# A Helical Minibinder on a Paenibacillus N-Acetyltransferase

The target is an N-acetyltransferase from Paenibacillus, and the binder is a minibinder of 72 residues.

Target sequence: MNLNHIEEMPQLIRQATADEIATIVELKLRMFEEAGIKHYLKAEASAEIHATYAEMYRNLLAIHFVLEEEGSIVACAGAFLKSDIPYCFYETDCYGFIGDVYVMPEYRNRGYARRLTEEAISWLQAGGVKTIRLLASPAGRHLYETMGFKPTHEMELKL

Starting binder sequence: EEEKVKKELKELLDELKSIKEKEELYDLNHKILKFLTKEIKRFDKKGDTKFADYLRDALHESHQYAYPKIKQ

Computed backbone of the complex, before any changes:
Amino acid sequence: MNLNHIEEMPQLIRQATADEIATIVELKLRMFEEAGIKHYLKAEASAEIHATYAEMYRNLLAIHFVLEEEGSIVACAGAFLKSDIPYCFYETDCYGFIGDVYVMPEYRNRGYARRLTEEAISWLQAGGVKTIRLLASPAGRHLYETMGFKPTHEMELKL
Amino acid sequence: EEEKVKKELKELLDELKSIKEKEELYDLNHKILKFLTKEIKRFDKKGDTKFADYLRDALHESHQYAYPKIKQ
Repeated sequence: MNLNHIEEMPQLIRQATADEIATIVELKLRMFEEAGIKHYLKAEASAEIHATYAEMYRNLLAIHFVLEEEGSIVACAGAFLKSDIPYCFYETDCYGFIGDVYVMPEYRNRGYARRLTEEAISWLQAGGVKTIRLLASPAGRHLYETMGFKPTHEMELKL
Repeated sequence: EEEKVKKELKELLDELKSIKEKEELYDLNHKILKFLTKEIKRFDKKGDTKFADYLRDALHESHQYAYPKIKQ
């Protein structure tokens, strides 16, 4: 076998099921741990996140896309419909949000974050949003810029 | 009334399945999402959660039908 020839392994990008929310929460916790911010989570945060995602899935307010390789979920991206005012789906402006973008370390730098983000964008577009927002990590900033995301004027004051 | 909503929903879903053009599919899908979201909220407020759940099932079915075709 030529060691420089890497055959593309079978991969499945799909929507997560409600039964897989527990796995999504685990990936979210890994992401927080890697960012050094897991200590900001409440003791009951996993159960609260799970319940919130389940309710959002039920009302078609959120979905995660997962990348499955050899039967295991190794990456995900979340698509969320958000509103600061109770006008969603036609009463007011609703925007899309992309979060929970996480790729297991062994699977990074293979374009998986991009592919998952593209699926999330398509899902939100089909849902009728006209704008999509996200919080870009330093590692993800270039990727999102190539996809057409631009920085905004949002500012943060930590208290 | 539940039966009036079911009739309107059936008409919208039948129309959705007859559309070939992506732009028309996108527009009708958006109309269906708006209709269902409004009715789900209404029946939840009335306490008719069984009918609201029926409408939630339809919401998911409609989206699963339309999303892959809009995406293409």

Nothing here was measured in a laboratory: structures and binding effects alike are computational predictions.

## Helix 3 along the target's Tyr57–Leu60 stretch and Glu119

Round 1 tested His60 to Phe, in helix 3 of the binder. In the starting design, the first incumbent, the His60 side chain hydrogen-bonded to the backbone of the target's Tyr57 and Arg58 and rested against the target's Leu60. With Phe there, contact with the target was predicted to weaken, so the incumbent stayed. The model gave no dependable placement for Phe60, so its new contacts can't be read. A likely reason is that Phe keeps an aromatic ring but has no side-chain group able to hydrogen-bond.

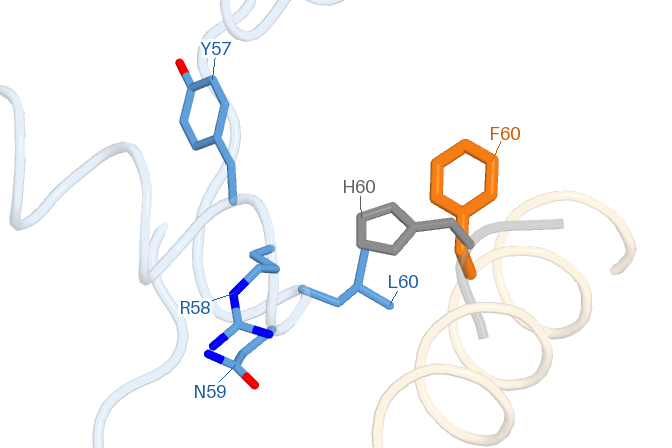
His60 to Phe on the binder, with the old side chain in gray, the new one in orange and the target's Tyr57, Arg58, Asn59 and Leu60 in blue. Here and below, any dashes link polar atoms that lie close in one sampled model; the text follows the consensus of the predictions, so the two can differ.

Round 2 tested Lys71 to Tyr, near the C-terminal end of helix 3. Lys71 formed a salt bridge with the target's Glu119. Scoring the mutation suggested much poorer binding to the target, and Lys71 was kept. Tyr71 had no reliable modelled position. Tyr is neutral at ordinary pH, so the probable cost was the loss of a positive charge facing Glu119.

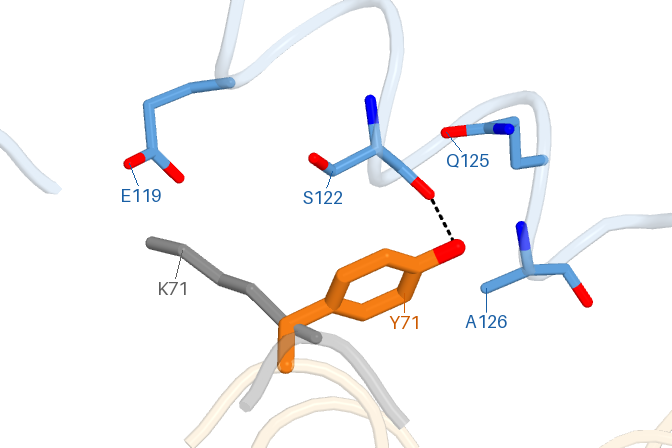
Lys71 to Tyr on the binder, beside the target's Glu119, Ser122, Gln125 and Ala126.

Round 3 moved to helix 2 with Lys34 to Tyr. Lys34 had no steady contact with the target. With Tyr there, predicted binding was about the same, and the incumbent was retained. Tyr34 made no steady contact either, which probably explains why even a large change in side chain mattered so little.

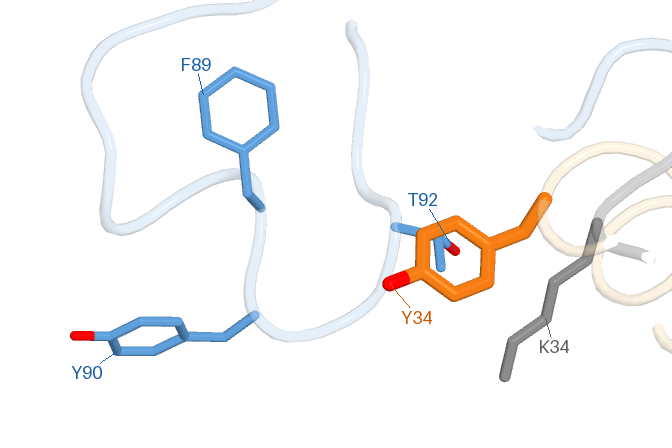
Lys34 to Tyr on the binder, with the target's Phe89, Tyr90 and Thr92 nearby.

Round 4 returned to helix 3 with Arg56 to Glu. Arg56 sat close to the target's Arg58, a pairing of like charges, yet it also packed against that residue and hydrogen-bonded to the target's Asn59. Carrying Glu56, the binder was expected to attach less firmly, so Arg56 remained. No trustworthy pose emerged for Glu56. Charge alone would have favored Glu beside Arg58, so the packing and the bond to Asn59 may have been worth more than relief from the repulsion.

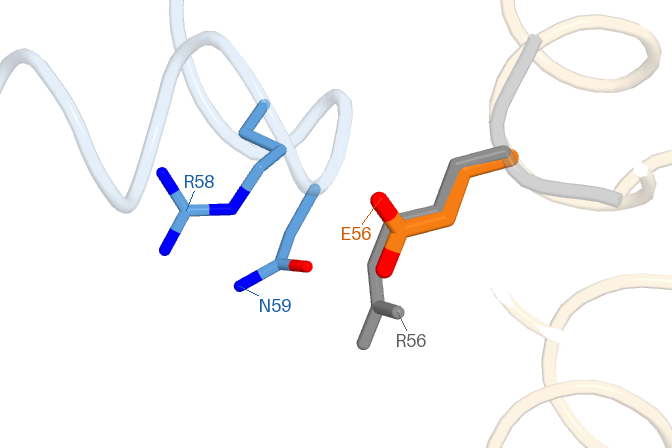
Arg56 to Glu on the binder, facing the target's Arg58 and Asn59.

Round 5 tested His63 to Arg, two turns further along helix 3. His63 lay against the target's Leu60 and Trp123 and hydrogen-bonded to Trp123. Model output for the mutation was impaired binding to the target, and His63 stayed. Where Arg63 would settle was not clear from the model. Arg is longer and carries a full positive charge, which may suit the largely nonpolar surface of Leu60 and Trp123 poorly.

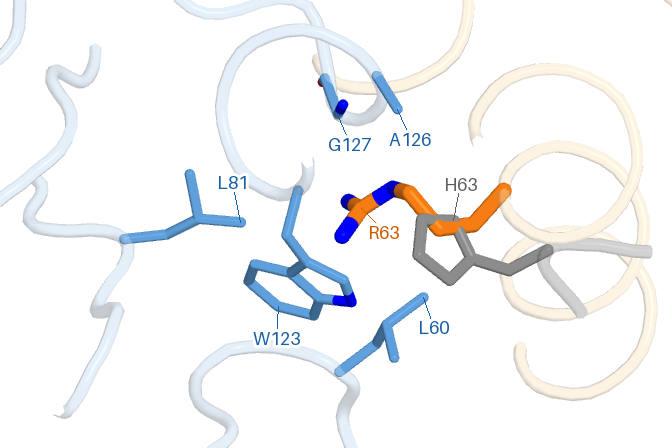
His63 to Arg on the binder, near the target's Leu60, Leu81, Trp123, Ala126 and Gly127.

Round 6 combined Tyr26 to Val in helix 2 with Leu59 to Pro in helix 3. Tyr26 packed against the target's Gly128, and Leu59 against the target's Leu60. What the double variant did to predicted binding, relative to the incumbent, was reduce it greatly, so neither mutation was carried forward. Neither new residue could be placed with confidence. Proline commonly disrupts helices, which may have contributed, but the pair was tested only together and the blame can't be divided.

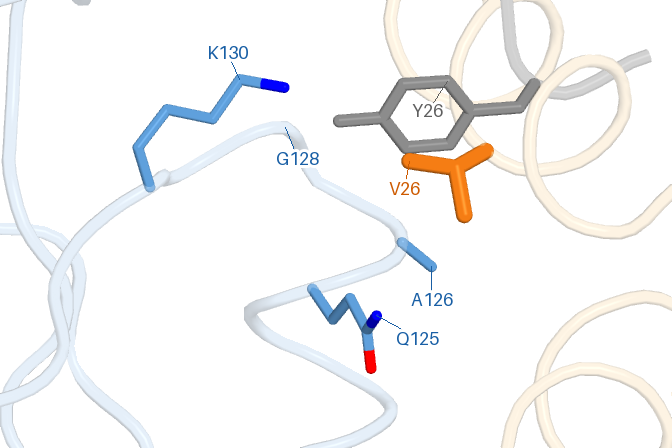
Tyr26 to Val on the binder, near the target's Gln125, Ala126, Gly128 and Lys130.

## Helix 2 over the target's Gln125–Lys130 segment

Round 7 tested His30 to Gln, in helix 2. His30 packed against the target's Gly128. When Gln was put in its place, contact with the target was predicted to strengthen, and the variant became the new incumbent. The Gln30 side chain hydrogen-bonded to the backbone of the target's Ala126. Elsewhere, the binder's Tyr26 now hydrogen-bonded to the backbone of Gln125 and packed on Ala126, while the binder's Tyr67 lost its hydrogen bond to Glu119. Gln's polar amide probably suited the exposed backbone here.

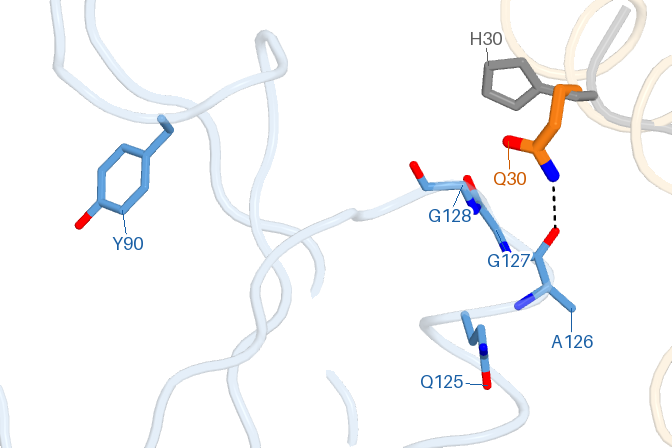
His30 to Gln on the binder, against the target's Tyr90, Gln125, Ala126, Gly127 and Gly128.

Round 8 paired Leu59 to Ile with Lys71 to Tyr, both in helix 3. Leu59 still rested on the target's Leu60, and Lys71 still held its salt bridge with Glu119. Scoring the pair suggested much poorer binding to the target, and the incumbent with Gln30 stood. Neither new side chain had a dependable pose. Lys71 to Tyr had already been predicted to be strongly harmful by itself in round 2, so losing the charge opposite Glu119 again seems a likely cause. What Ile59 added, for good or ill, is unknown.

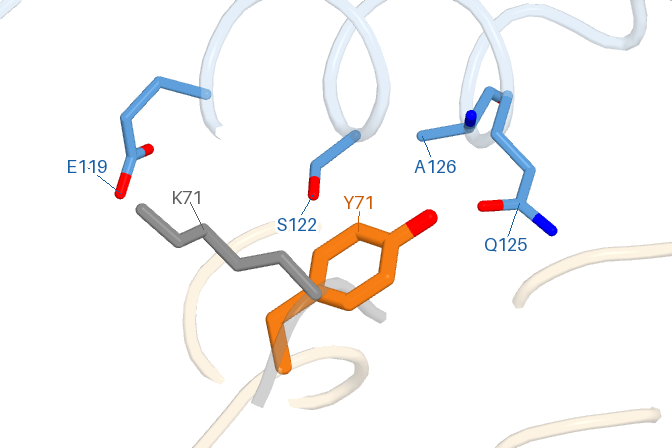
Lys71 to Tyr on the binder, laid onto the earlier design's pose beside the target's Glu119, Ser122, Gln125 and Ala126.

Round 9 tested Tyr26 to Ala, in helix 2. Tyr26 hydrogen-bonded to the backbone of the target's Gln125 and packed on Ala126. With Ala there, binding to the target was presumably enhanced by a wide margin, and this variant became the incumbent. Ala26 kept the packing on Ala126. Nearby, the binder's Asp27 gained a salt bridge with the target's Lys130, and Gln30 exchanged its bond to the backbone of Ala126 for one to Gly127, which it also packed against. Tyr67 no longer packed on Ala126. The small side chain may have let helix 2 settle better, giving its neighbors access to the target.

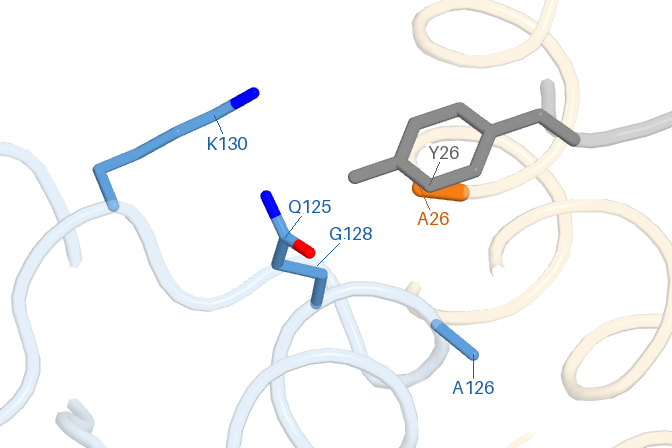
Tyr26 to Ala on the binder, near the target's Gln125, Ala126, Gly128 and Lys130.

Round 10 tested Lys17 to Gly, in helix 1. Lys17 had no steady contact with the target. Carrying Gly17, the binder was predicted to attach with about equal firmness, so the incumbent was left as it was. Gly17 touched nothing on the target either, consistent with a position outside the interface.

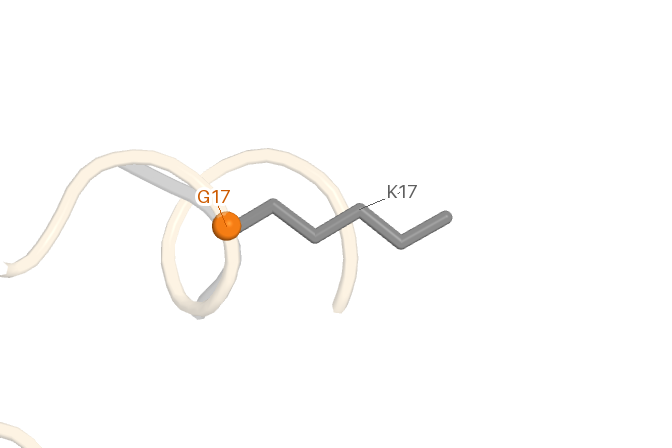
Lys17 to Gly on the binder, with no target residue close enough to be drawn.

Round 11 combined Ala26 to Gly with Asn29 to Glu, both in helix 2. Ala26 packed on the target's Ala126, and the Asn29 side chain hydrogen-bonded to that residue's backbone. Model output for the pair was severely impaired binding to the target, and both original residues stayed. The new contacts could not be resolved. Gly removes the only side-chain carbon at position 26, and Glu brings a negative charge to position 29; either could have hurt, and the test did not separate them.

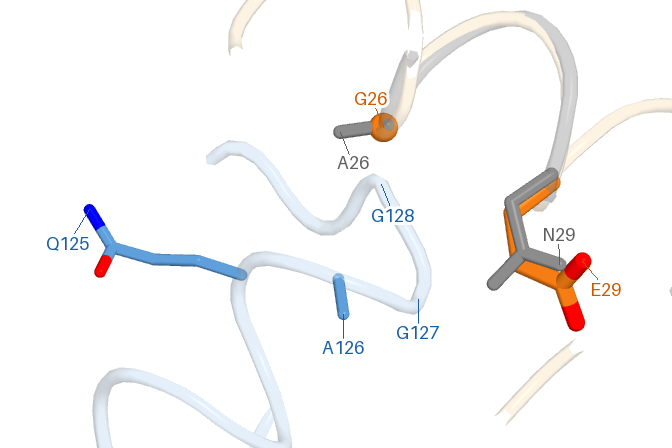
Ala26 to Gly and Asn29 to Glu on the binder, laid onto the earlier design's pose near the target's Gln125, Ala126, Gly127 and Gly128.

Round 12 joined Gln30 to Thr in helix 2 with Gln64 to Val in helix 3. Gln30 now hydrogen-bonded to the backbone of the target's Gly127 and Gly128 and packed on both, while Gln64 hydrogen-bonded to the target's Gln15. What the double variant did to predicted binding was reduce it sharply, and the incumbent held. Thr30 packed only on Gly128, and Val64 had no steady contact. The whole pose shifted: the binder's His63 gained a hydrogen bond to Trp123 and Tyr67 packed on Ala126, but Ala26 lost its packing there, Asp27 its salt bridge with Lys130, and Leu33 its contact with Leu60. Lost polar contacts at both mutated positions probably mattered, in unknown proportion.

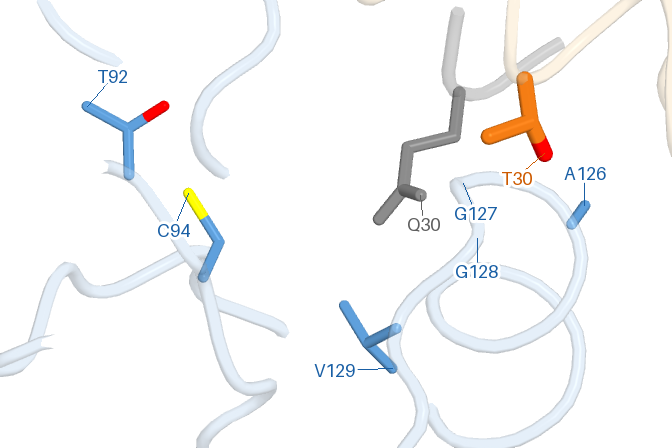
Gln30 to Thr on the binder, near the target's Thr92, Cys94, Ala126, Gly127, Gly128 and Val129.

## The C-terminal end of helix 3 and its neighbor, position 26

Round 13 tested Tyr67 to Leu, in helix 3. Tyr67 packed on the target's Phe65, Ser122 and Trp123 and hydrogen-bonded to Glu119. When Leu was put there, contact with the target was predicted to persist about unchanged, and Tyr67 stayed. Leu67 packed on Ser122, Trp123 and Ala126, giving up Phe65 and the hydrogen bond. Leu is nonpolar and fairly large, so the packing it kept may have offset what was lost.

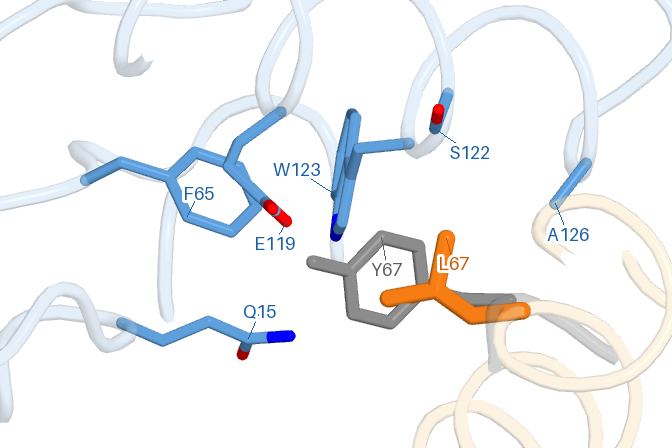
Tyr67 to Leu on the binder, among the target's Gln15, Phe65, Glu119, Ser122, Trp123 and Ala126.

Round 14 tested Ile70 to Val, one turn further along. Ile70 packed on the target's Gln125 and Ala126. Scoring the mutation suggested essentially unchanged binding to the target, and the incumbent remained. Val70 packed on the same two residues, as might be expected from a side chain of similar shape and just one carbon smaller.

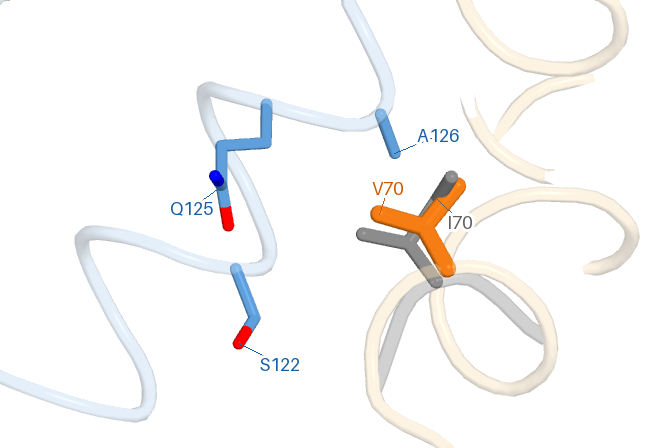
Ile70 to Val on the binder, near the target's Ser122, Gln125 and Ala126.

Round 15 combined Glu1 to Gly, in the loop at the start of the binder, with Ala66 to Val in helix 3. Glu1 had no steady contact with the target, and Ala66 only grazed the target's Ala126. With both mutations applied, binding to the target was presumably enhanced, and the double variant became the incumbent. Gly1 still touched nothing, whereas Val66 packed on Ala126. Val's larger nonpolar side chain is the likelier source of the gain, though the two mutations were never tested apart.

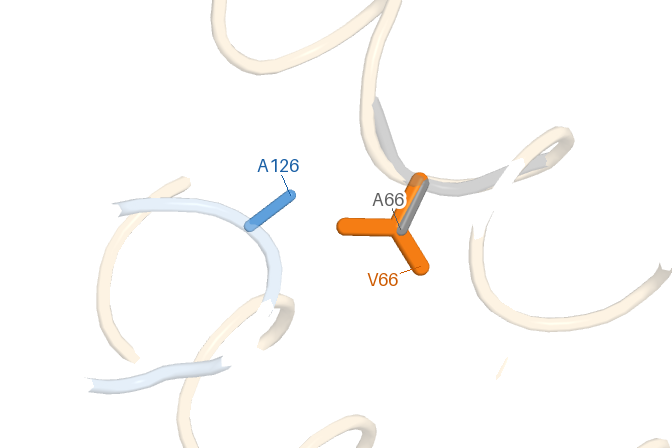
Ala66 to Val on the binder, against the target's Ala126.

Round 16 tested Ala26 to Met, in helix 2. Ala26 packed on the target's Ala126. Carrying Met26, the binder was predicted to attach less firmly, and Ala26 stayed. Met26 packed on Gln125 instead. Gln30 lost its hydrogen bond to the backbone of Gly127, Ile70 its packing on Ser122, and Lys71 its packing on Glu119. The longer side chain was probably too bulky for this close spot.

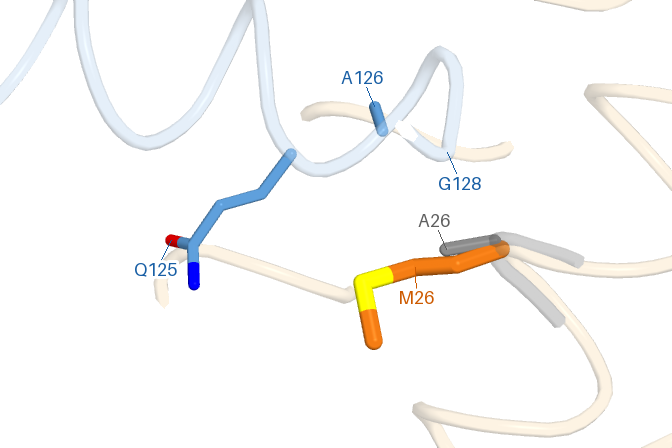
Ala26 to Met on the binder, near the target's Gln125, Ala126 and Gly128.

Round 17 paired Asn29 to Trp in helix 2 with Tyr67 to Asn in helix 3. Asn29 hydrogen-bonded to the backbone of the target's Ala126; Tyr67 packed on Phe65, Ser122 and Trp123 and hydrogen-bonded to Glu119. Model output for the pair was badly impaired binding to the target, and the incumbent was kept. Neither new residue had a dependable pose. Trp is far bulkier than Asn, and Asn offers much less packing surface than Tyr, but the shares of the two can't be told apart.

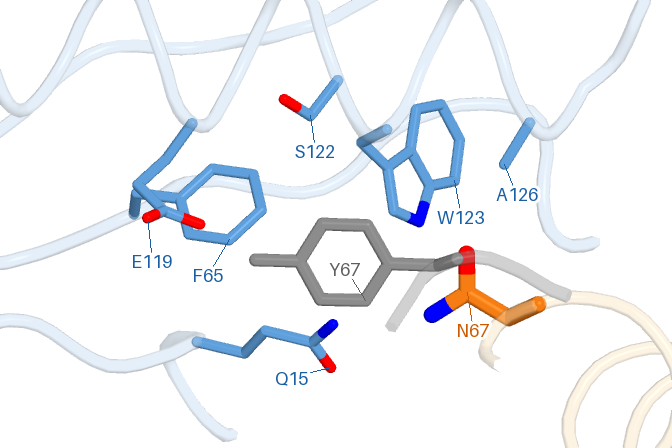
Tyr67 to Asn on the binder, among the target's Gln15, Phe65, Glu119, Ser122, Trp123 and Ala126.

The best design overall was therefore the one from round 15, carrying Gly1, Ala26, Gln30 and Val66. It was predicted to bind far better than the starting design.

Final binder sequence: GEEKVKKELKELLDELKSIKEKEELADLNQKILKFLTKEIKRFDKKGDTKFADYLRDALHESHQYVYPKIKQ

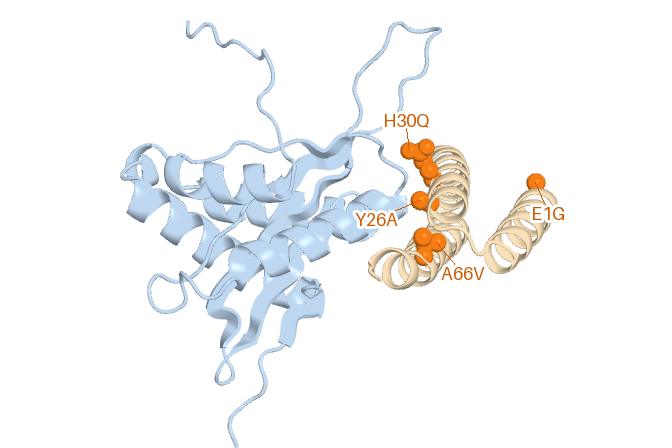
The whole final complex, with the target in pale blue, the binder in pale orange and the side chains that differ from the start as orange spheres.

## What this target wants from a binder

The predictions favor a close-fitting helix 2 over the target's Gln125–Lys130 segment. Position 26 wants a small side chain: Ala was favored over both Tyr and Met, while Val and Gly were tried only alongside other mutations. Position 30 wants Gln, which reaches the backbone of Gly127 and Gly128. Asn29 is best kept, with some doubt, since both of its replacements came with a partner. Acidic residues at 23 and 27 pair with the target's Lys130 in the final model.

On helix 3, the predictions favor a positive charge at 71 facing Glu119, and polar side chains at 60 and 56 that can hydrogen-bond around Tyr57–Asn59. His63 suits Leu60 and Trp123 better than Arg does. Position 67 wants packing surface, from Tyr or Leu alike, and position 70 accepts Ile or Val. Val66 appears helpful against Ala126, though it arrived together with Gly1.

What to avoid is bulk at position 26, loss of the charge at 71, and judging a site by charge alone, as Arg56 showed. Positions without steady contact, such as 17, offered little to gain.